A tryptophan, set in a helix among lysines and glutamines, marks the site on the bacterial toxin RelG that is addressed here by an antibody Fv. The site is mostly helical, with a little strand and loop along its edge. All structures and binding effects below are computed, and however plausible, none has been measured.

Target sequence: MRAQGHPWKLEFRAGAQRALEGLAQRNPHIASKLIQKIQWLRKNVDSIRHEKLRGREEYSLHFGQYRVLYELDWTQQRIVIVRVGAHNAAYRG

Starting Fv: VH: EVQLQQSGVELVRAGSSVKMSCKASGYSVTGQWNNWVKQRPGQGLEWIGYNLPIFKALTYNEKFKGKTTLTVDKSSNTAYMQLRSLTSEDSAVYFCARVAIYSEDPMREYWGQGTTLTVSS VL: DIQMTQIPSSLSASLGDRVSISCRASQDVDIFLNWYQQKPDGTIKLLIYFANELQSGVPSRFSGSGSGTDYSLTISNLEQEDIATYFCQQLGGETYTFGGGTKLEIK

Predicted complex (target, then binder):
Amino acid sequence: MRAQGHPWKLEFRAGAQRALEGLAQRNPHIASKLIQKIQWLRKNVDSIRHEKLRGREEYSLHFGQYRVLYELDWTQQRIVIVRVGAHNAAYRG
Amino acid sequence: EVQLQQSGVELVRAGSSVKMSCKASGYSVTGQWNNWVKQRPGQGLEWIGYNLPIFKALTYNEKFKGKTTLTVDKSSNTAYMQLRSLTSEDSAVYFCARVAIYSEDPMREYWGQGTTLTVSS
Amino acid sequence: DIQMTQIPSSLSASLGDRVSISCRASQDVDIFLNWYQQKPDGTIKLLIYFANELQSGVPSRFSGSGSGTDYSLTISNLEQEDIATYFCQQLGGETYTFGGGTKLEIK
């Protein structure tokens, strides 16, 4: 069974990593659901409408009051999780 | 096919503690949800908790807080579960299950064979 | 905790049959719902995740459906190797609760 060509590869930028670490300490079930949504995104990159941020390279995935900012590398089929945060905090930077 | 290797059968006295292991070859424990599940004889499954080291995430089912401690050893690629203050209600098969975050198949889940714990009076 | 009601608790069917097992959650679990198979020797494997996604290596005669609170597992063209107990598990809440299980027998 080939694993390639289905889910996209996954990478976390340092800021996203630290944000998820902090969230896991404060509200572990929310962190778990965000990570599950990121795994869902890997499977569904080709089938969903990505919300691009105006004037930026990033896209936004929404979960309640939380946002996950990510970039897509179509050449390598890789998702880079850039930032995670509540409300507009994820958009700063 | 990948399998998780769990420690063997445990026979222990009530009131003592036990520490079980779960080791995988080829996959790093740091990038995995290291889940634990309890099954008493003839009964269903109970989720105990997980350890996800990459995000320093450690979550317990409230029922098992105080009873269990979940740890990982990155150097041996092994996840551990310790149960304390054992009673006969702790007699069960304990499974580990790992979901690899970086795997090619997201949410791909591997199960160990189970560790049978028997608690004697 | 989200309660999972799984029905039926046991099921007897013939080779080649099509059967369905249902799980109802006490709260919306979105699509965070898994199905597992436990063989008589005690071994467990994941069949389906995200309600309807087949794990690699699982035969296509297994399928999942549902959303919100109501989910089902369908097994088409039953084979002898499908003798097992089947469990659902929700991962949408704080505690990842399992359904009570469905023991499948081939008559």

Antibody residues carry H: for the heavy chain or L: for the light chain, and residues without a prefix belong to RelG. Numbering runs sequentially along each chain and follows no antibody scheme.

In the starting model, CDR-H2 lies against Phe12 and the helical residues from Gln17 to Gln25, while CDR-H3 reaches Pro7, Leu10, Gln39 and Arg42. The light chain covers the stretch from His29 to Lys43, including Trp40. Each mutant is made from and compared with the working design, the best so far, which is initially the starting Fv.

The first mutant has methionine in place of H:Tyr50 in CDR-H2 and glutamine in place of L:Glu94 in CDR-L3. It is predicted to bind much more weakly. The tyrosine originally rests against Ser32 and the glutamate against His29, but the mutant cannot be placed on the target reliably. A ring and a negative charge disappear together, so neither loss can be singled out.

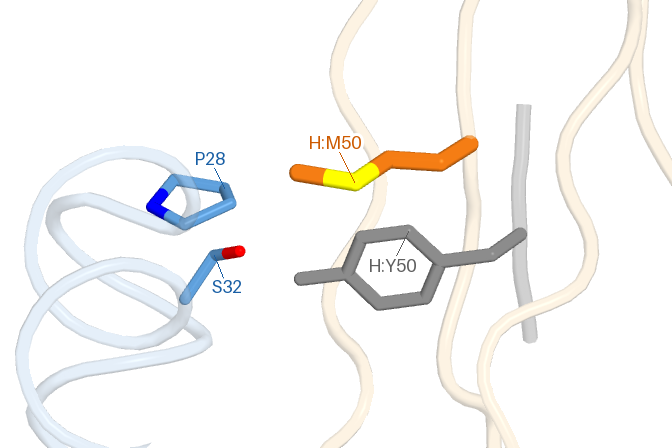
Methionine in place of H:Tyr50 near Pro28 and Ser32, with the old side chain gray, the new one orange and the target's residues blue. The close-ups each come from a single predicted structure, whose polar contacts are dashed; the text goes by what most predictions agree on, which may be fewer bonds.

Tyrosine in place of L:Phe32, in CDR-L1, is predicted to be very damaging. The phenylalanine lies against Lys33, Gln36 and Lys37, whose side chains offer hydrocarbon stems to a nonpolar ring. With tyrosine, no trustworthy binding arrangement emerges. Only a hydroxyl has been added, which suggests that the spot lacks either room or a partner for it.

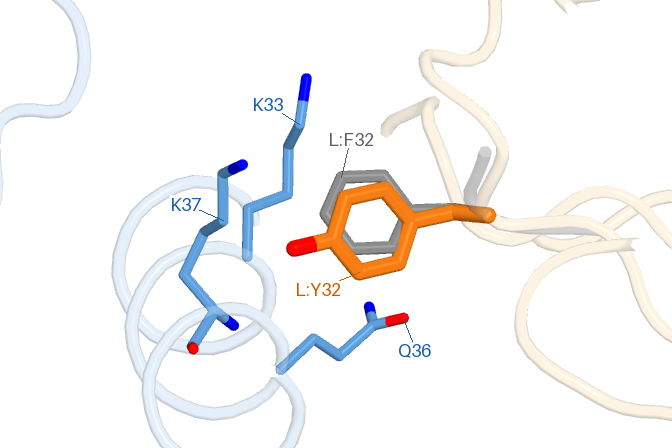
Tyrosine in place of L:Phe32, overlaid on the earlier design's pose beside Lys33, Gln36 and Lys37.

With asparagine in place of L:Asp30 in CDR-L1 and histidine in place of L:Tyr96 in CDR-L3, predicted binding is weaker. Position L:30 stays marginal, grazing Phe63 instead of Lys37. The tyrosine's hydrogen bond to Ser32 gives way to one from histidine to Lys33, while L:Phe32 loses Lys33 and H:Tyr102 loses Leu10. The shorter ring may fail to reach Ser32, though removing a negative charge near the lysines could also matter.

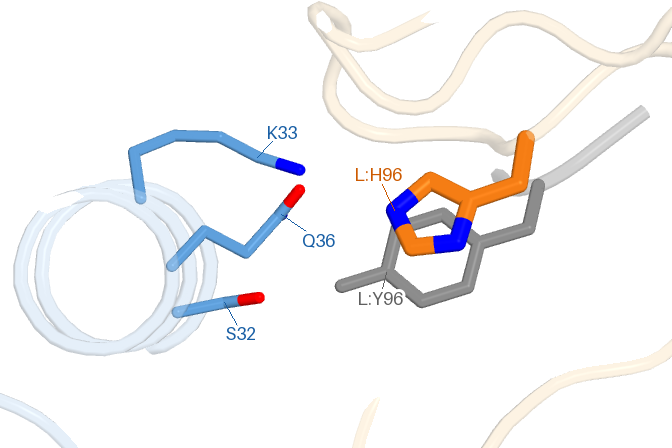
Histidine in place of L:Tyr96, shown with Ser32, Lys33 and Gln36.

Tyrosine in place of H:Trp33 in CDR-H1, together with tryptophan in place of H:Phe55 in CDR-H2, leaves predicted binding about the same. The pose shifts, however. Position H:33 trades packing on Ile35 and Gln36 for a hydrogen bond to Ser32. The larger ring at H:55 keeps Ile35 but leaves Phe12, Gln17 and Leu20 for Ala24, Pro28, Ala31 and Ser32. H:Glu104 gains a salt bridge to Arg42, while backbone hydrogen bonds to Gln25 and Gln39 are lost. Gains and losses appear to cancel, and the working design stays.

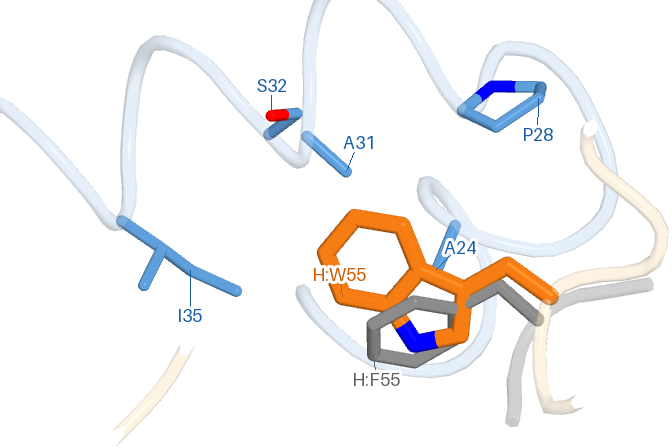
Tryptophan in place of H:Phe55 among Ala24, Pro28, Ala31, Ser32 and Ile35, with the old binder overlaid on the new pose.

For isoleucine in place of H:Ser103, in CDR-H3, the predicted effect is negative. The serine's backbone hydrogen-bonds to Arg42, whereas isoleucine only brushes that residue. Farther off, H:Phe55 slips from Phe12 and Gln17 toward Ala24, and the light chain gains contacts with Lys37 and Trp40. A bulky, branched side chain may alter the loop's shape enough to unsettle the heavy chain's fit.

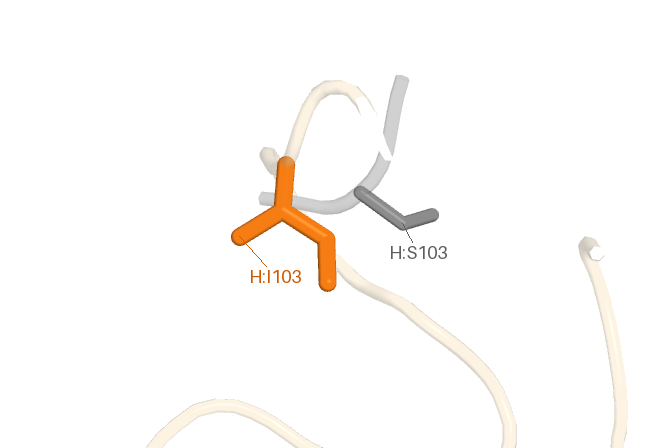
Isoleucine in place of H:Ser103, with the old binder overlaid on the new pose and no target residue near enough to draw.

Arginine in place of L:Phe50 in CDR-L2 and leucine in place of L:Tyr96 are together predicted to diminish binding greatly. The original residues supply packing against Gln39 and Trp40 and a hydrogen bond to Ser32, and the mutant has no dependable pose. Arginine brings positive charge toward an already basic helix, and leucine has no hydroxyl to offer Ser32. Either could contribute.

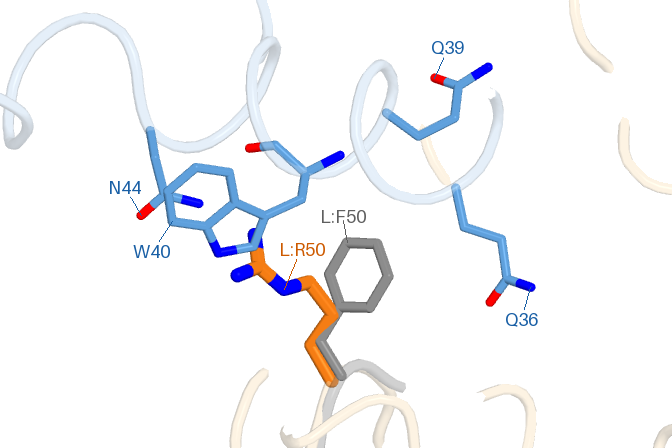
Arginine in place of L:Phe50, overlaid on the earlier design's pose near Gln36, Gln39, Trp40 and Asn44.

The next mutant carries leucine in place of H:Ile54 in CDR-H2 and proline in place of L:Thr95 in CDR-L3. Predicted binding is far weaker. H:Ile54 bonds to Gln17 through its backbone and L:Thr95 has no steady target contact, yet the mutant's position on RelG becomes uncertain. Proline restricts the backbone and might reshape CDR-L3, but this pair alone cannot show that.

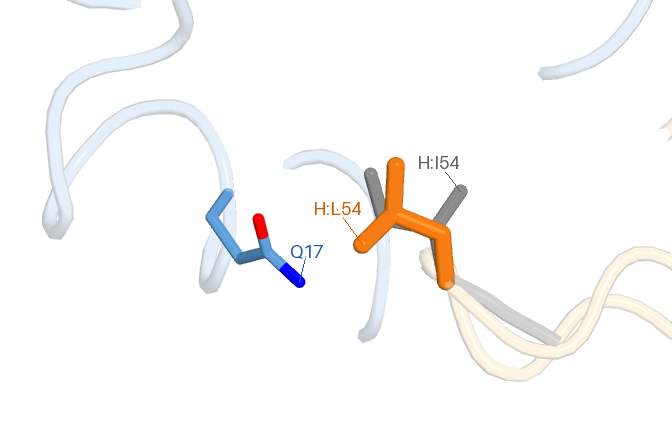
Leucine in place of H:Ile54, overlaid on the earlier design's pose next to Gln17.

Tyrosine in place of H:Glu104, in CDR-H3, is predicted to be tolerated, with no clear gain. The glutamate hardly reaches Pro7 and Arg42. The tyrosine makes a backbone hydrogen bond to His6 and rests on Lys9, but H:Tyr50 loses Ser32 and H:Met107 loses Gln39. New contacts at the rim seem merely to offset those lost nearer the middle, and the mutation is not kept.

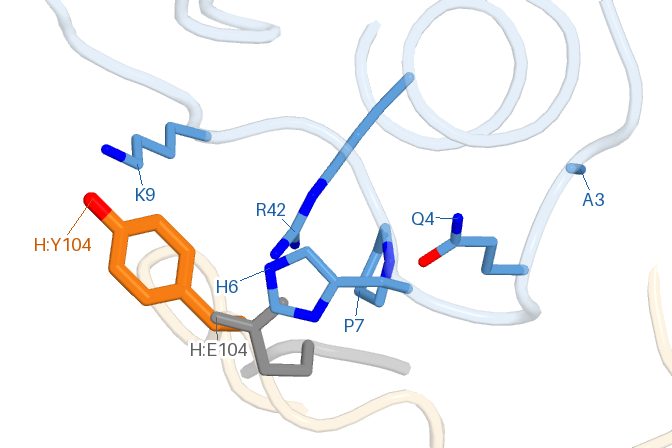
Tyrosine in place of H:Glu104, with nearby target residues including His6, Pro7, Lys9 and Arg42.

With leucine in place of H:Phe55, the Fv is predicted to bind more weakly. Phenylalanine spans Phe12, Gln17, Leu20 and Ile35, a largely hydrophobic patch where the strand meets the helices. Leucine retains only Ile35, and H:Tyr102 also loses Leu10, although H:Pro106 gains Arg42. Being nonpolar is apparently not enough here, and the breadth of an aromatic ring seems to count.

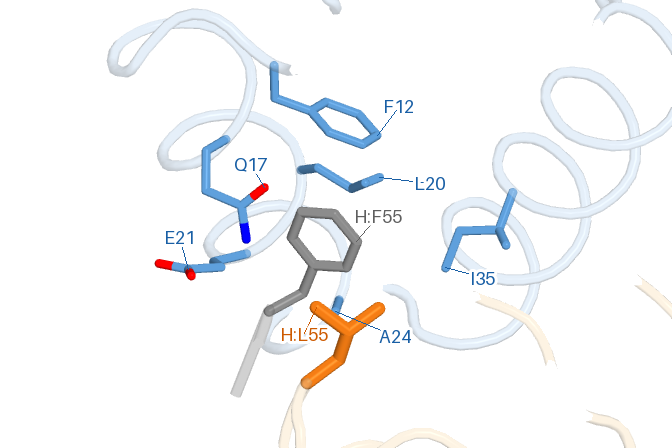
Leucine in place of H:Phe55, facing Phe12, Gln17, Leu20, Glu21, Ala24 and Ile35.

Leucine in place of H:Ala57, in CDR-H2, is predicted to boost binding greatly. Alanine only just reaches Ala24, while leucine settles against Ala24, Pro28 and Ser32. These small side chains plausibly leave a shallow hollow that a longer nonpolar group can fill. H:Pro106 gains Arg42, and some packing on Ser32, Gln36 and Gln39 by other residues is lost. This mutant becomes the working design.

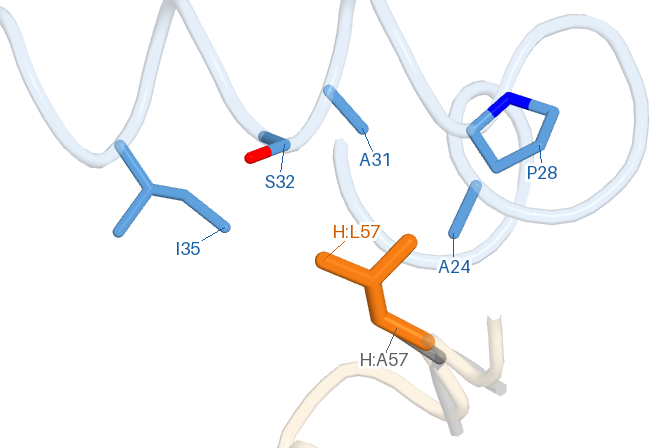
Leucine in place of H:Ala57, shown with Ala24, Pro28, Ala31, Ser32 and Ile35.

Alanine in place of H:Ser103 makes little difference to predicted binding. The backbone hydrogen bond to Arg42 survives, so the serine hydroxyl looks dispensable. Set beside the isoleucine result, this suggests that the position needs smallness more than polarity. Serine stays in the working design.

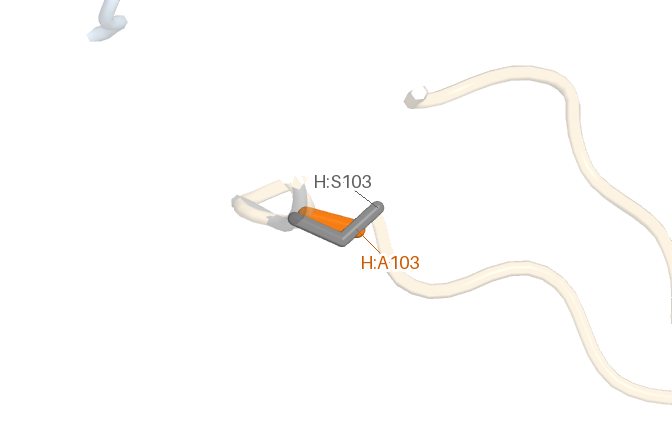
Alanine in place of H:Ser103, with no target residue near enough to draw.

Leucine in place of H:Ile54, now on its own, is predicted to be neutral. The backbone bond to Gln17 persists. L:Phe50 regains Gln39 and L:Leu91 bonds to Gln36, while H:Lys56 loses its bond to Gln25. This points to proline at L:95 as the likelier problem in the earlier pair, although the background now includes H:Leu57. Isoleucine is retained.

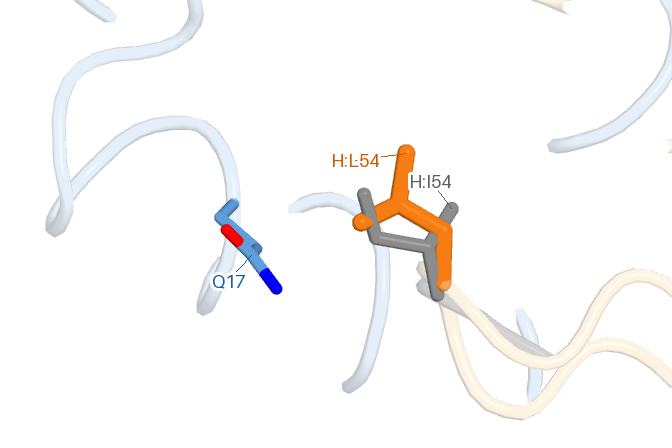
Leucine in place of H:Ile54, beside Gln17.

For tyrosine in place of H:Ile54 combined with aspartate in place of H:Ile101 in CDR-H3, the predicted effect is strongly negative. Tyrosine keeps the backbone bond to Gln17 and adds hydrogen bonding and packing there. Aspartate loses the backbone bonds that isoleucine makes to Gln39 and Arg42, staying only in faint contact with the arginine, and L:Tyr96 loses Ser32. A charge close to hydrophobic Phe12 and Ile35 is a plausible cause, but the aspartate is not tested alone.

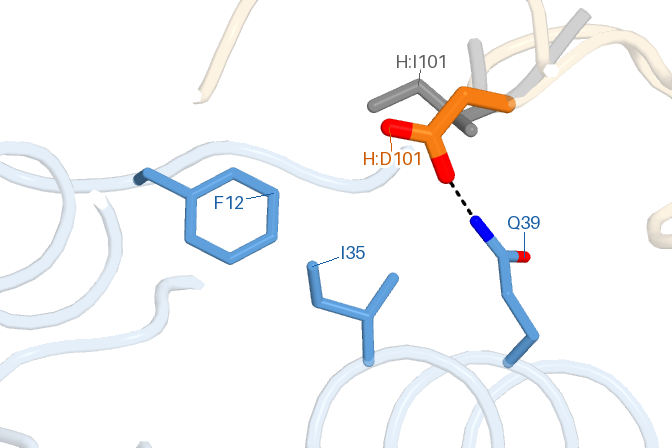
Aspartate in place of H:Ile101, near Phe12, Ile35 and Gln39.

Tryptophan in place of both H:Leu57 and H:Pro106, the latter in CDR-H3, is predicted to be severely damaging. Leucine fits against Ala24, Pro28 and Ser32, and proline against Pro7, Gln39 and Arg42. With the two large rings, no credible complex is found. Crowding at one or both positions is a reasonable inference.

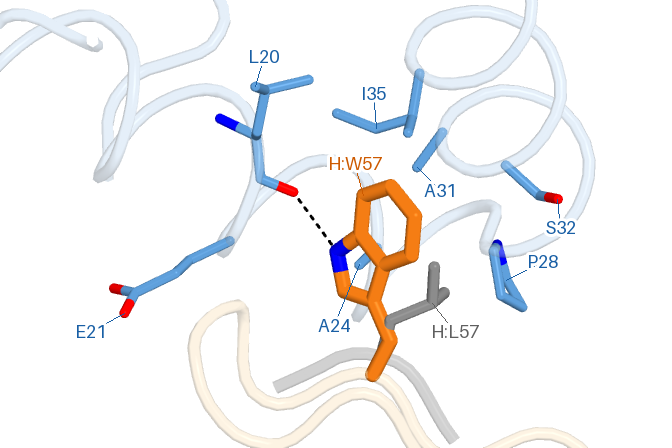
Tryptophan in place of H:Leu57, with surrounding target residues including Ala24, Pro28, Ala31 and Ser32.

Threonine in place of H:Ile54 and isoleucine in place of H:Tyr102 in CDR-H3 are jointly predicted to diminish binding. Threonine preserves the backbone bond to Gln17. The tyrosine covers both Leu10 and Phe12 on the strand, whereas isoleucine touches only Phe12. Light-chain gains at Gln36 and Gln39 do not appear to compensate. Reduced coverage of the strand may explain the result, though threonine could share in it.

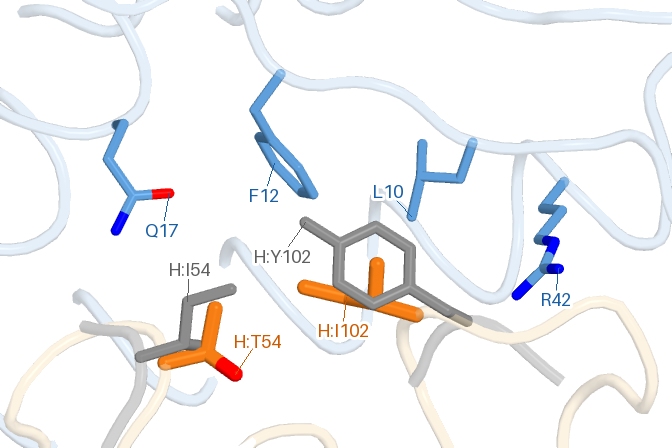
Isoleucine in place of H:Tyr102 and threonine in place of H:Ile54, with Leu10, Phe12, Gln17 and Arg42.

With glycine in place of L:Glu94, predicted binding is essentially unchanged. The glutamate's packing on His29 dwindles to a light touch, so that contact seems to contribute little. This shifts suspicion in the first mutant toward the loss of H:Tyr50, although glycine is not glutamine and the background differs. The mutation is not carried forward.

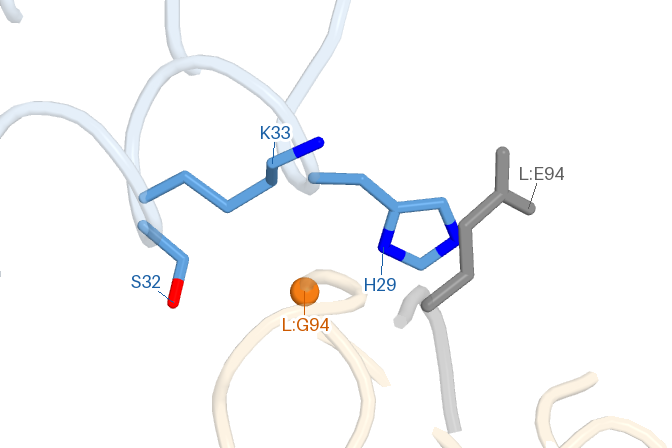
Glycine in place of L:Glu94 near His29, Ser32 and Lys33, with the old binder overlaid on the new pose.

A mutant with arginine in place of H:Ile54 and asparagine in place of L:Phe32 is predicted to bind far more weakly. Arginine keeps the backbone bond to Gln17 and adds further hydrogen bonding to it. Asparagine gives up the ring's packing on Gln36 and Lys37, scarcely reaching Gln36. L:Tyr96 gains a bond to Gln36, and H:Pro106 loses Pro7. Arginine's share is unknown, but both this result and the tyrosine one fit a preference for a wholly nonpolar ring at L:32.

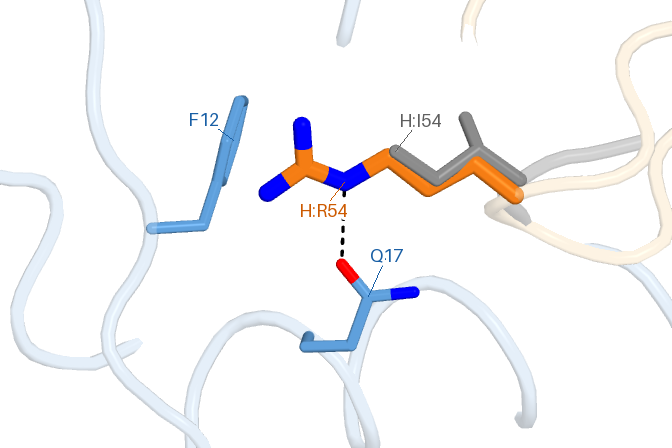
Arginine in place of H:Ile54, shown with Phe12 and Gln17.

Serine in place of H:Ala100 and valine in place of H:Pro106, both in CDR-H3, are together predicted to be advantageous. Neither residue at H:100 holds a steady target contact, and valine meets Pro7, Gln39 and Arg42 just as proline does. Elsewhere, H:Trp33 and L:Phe50 gain Gln39, and H:Ile101 takes over Phe12 from H:Tyr102. H:Trp33 loses Ser32, and H:Lys56 loses a salt bridge to Glu21. The loop may sit slightly differently, but the contacts do not clearly explain the gain or assign it to either mutation. Both enter the working design.

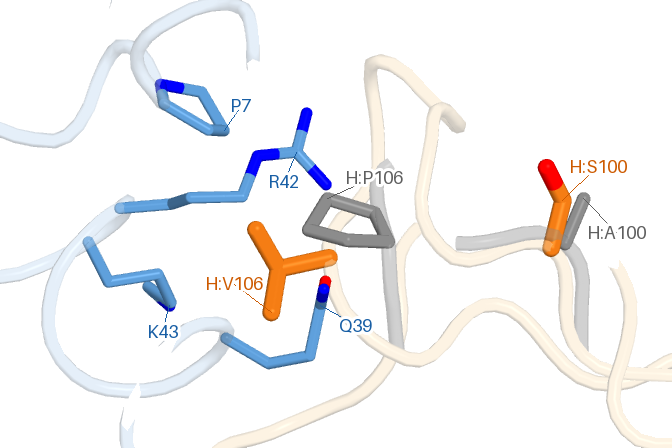
Valine in place of H:Pro106 and serine in place of H:Ala100, with Pro7, Gln39, Arg42 and Lys43.

That design is the best overall, differing from the start by H:Leu57, H:Ser100 and H:Val106. It is predicted to bind much more tightly than the starting Fv, and its interface is modelled with confidence.

Final Fv: VH: EVQLQQSGVELVRAGSSVKMSCKASGYSVTGQWNNWVKQRPGQGLEWIGYNLPIFKLLTYNEKFKGKTTLTVDKSSNTAYMQLRSLTSEDSAVYFCARVSIYSEDVMREYWGQGTTLTVSS VL: DIQMTQIPSSLSASLGDRVSISCRASQDVDIFLNWYQQKPDGTIKLLIYFANELQSGVPSRFSGSGSGTDYSLTISNLEQEDIATYFCQQLGGETYTFGGGTKLEIK

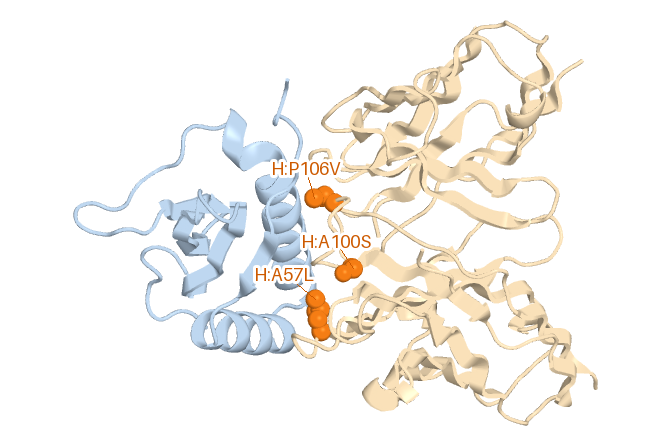
The whole final complex, with the target pale blue, the binder pale orange and the side chains that differ from the start as orange spheres.

Against RelG, the predictions favor nonpolar side chains sized to their patches. In CDR-H2, that means an aromatic ring at H:55 over Phe12, Leu20 and Ile35, and leucine at H:57 against Ala24, Pro28, Ala31 and Ser32. In CDR-H3, they favor isoleucine at H:101 and tyrosine at H:102 along the strand, a small residue at H:103 that preserves the backbone bond to Arg42, and valine at H:106 paired with serine at H:100.

Along the basic helix, the favored design keeps phenylalanine at L:32 against Lys33, Gln36 and Lys37, and phenylalanine at L:50 against Gln39 and Trp40. H:Trp33 covers Ile35, Gln36 and Gln39, the tyrosines at H:50 and L:96 hydrogen-bond to Ser32, and L:Glu53 pairs with Lys43. Positions H:54, H:104 and L:94 each accept a replacement with little predicted change.

The clearest things the predictions argue against are tyrosine at L:32, leucine at H:55 and isoleucine at H:103. With less certainty, because they appear only in pairs, they also discourage aspartate at H:101, arginine at L:50, asparagine at L:32, proline at L:95, tryptophan at H:57 and H:106, and removal of the tyrosines at H:50, H:102 or L:96.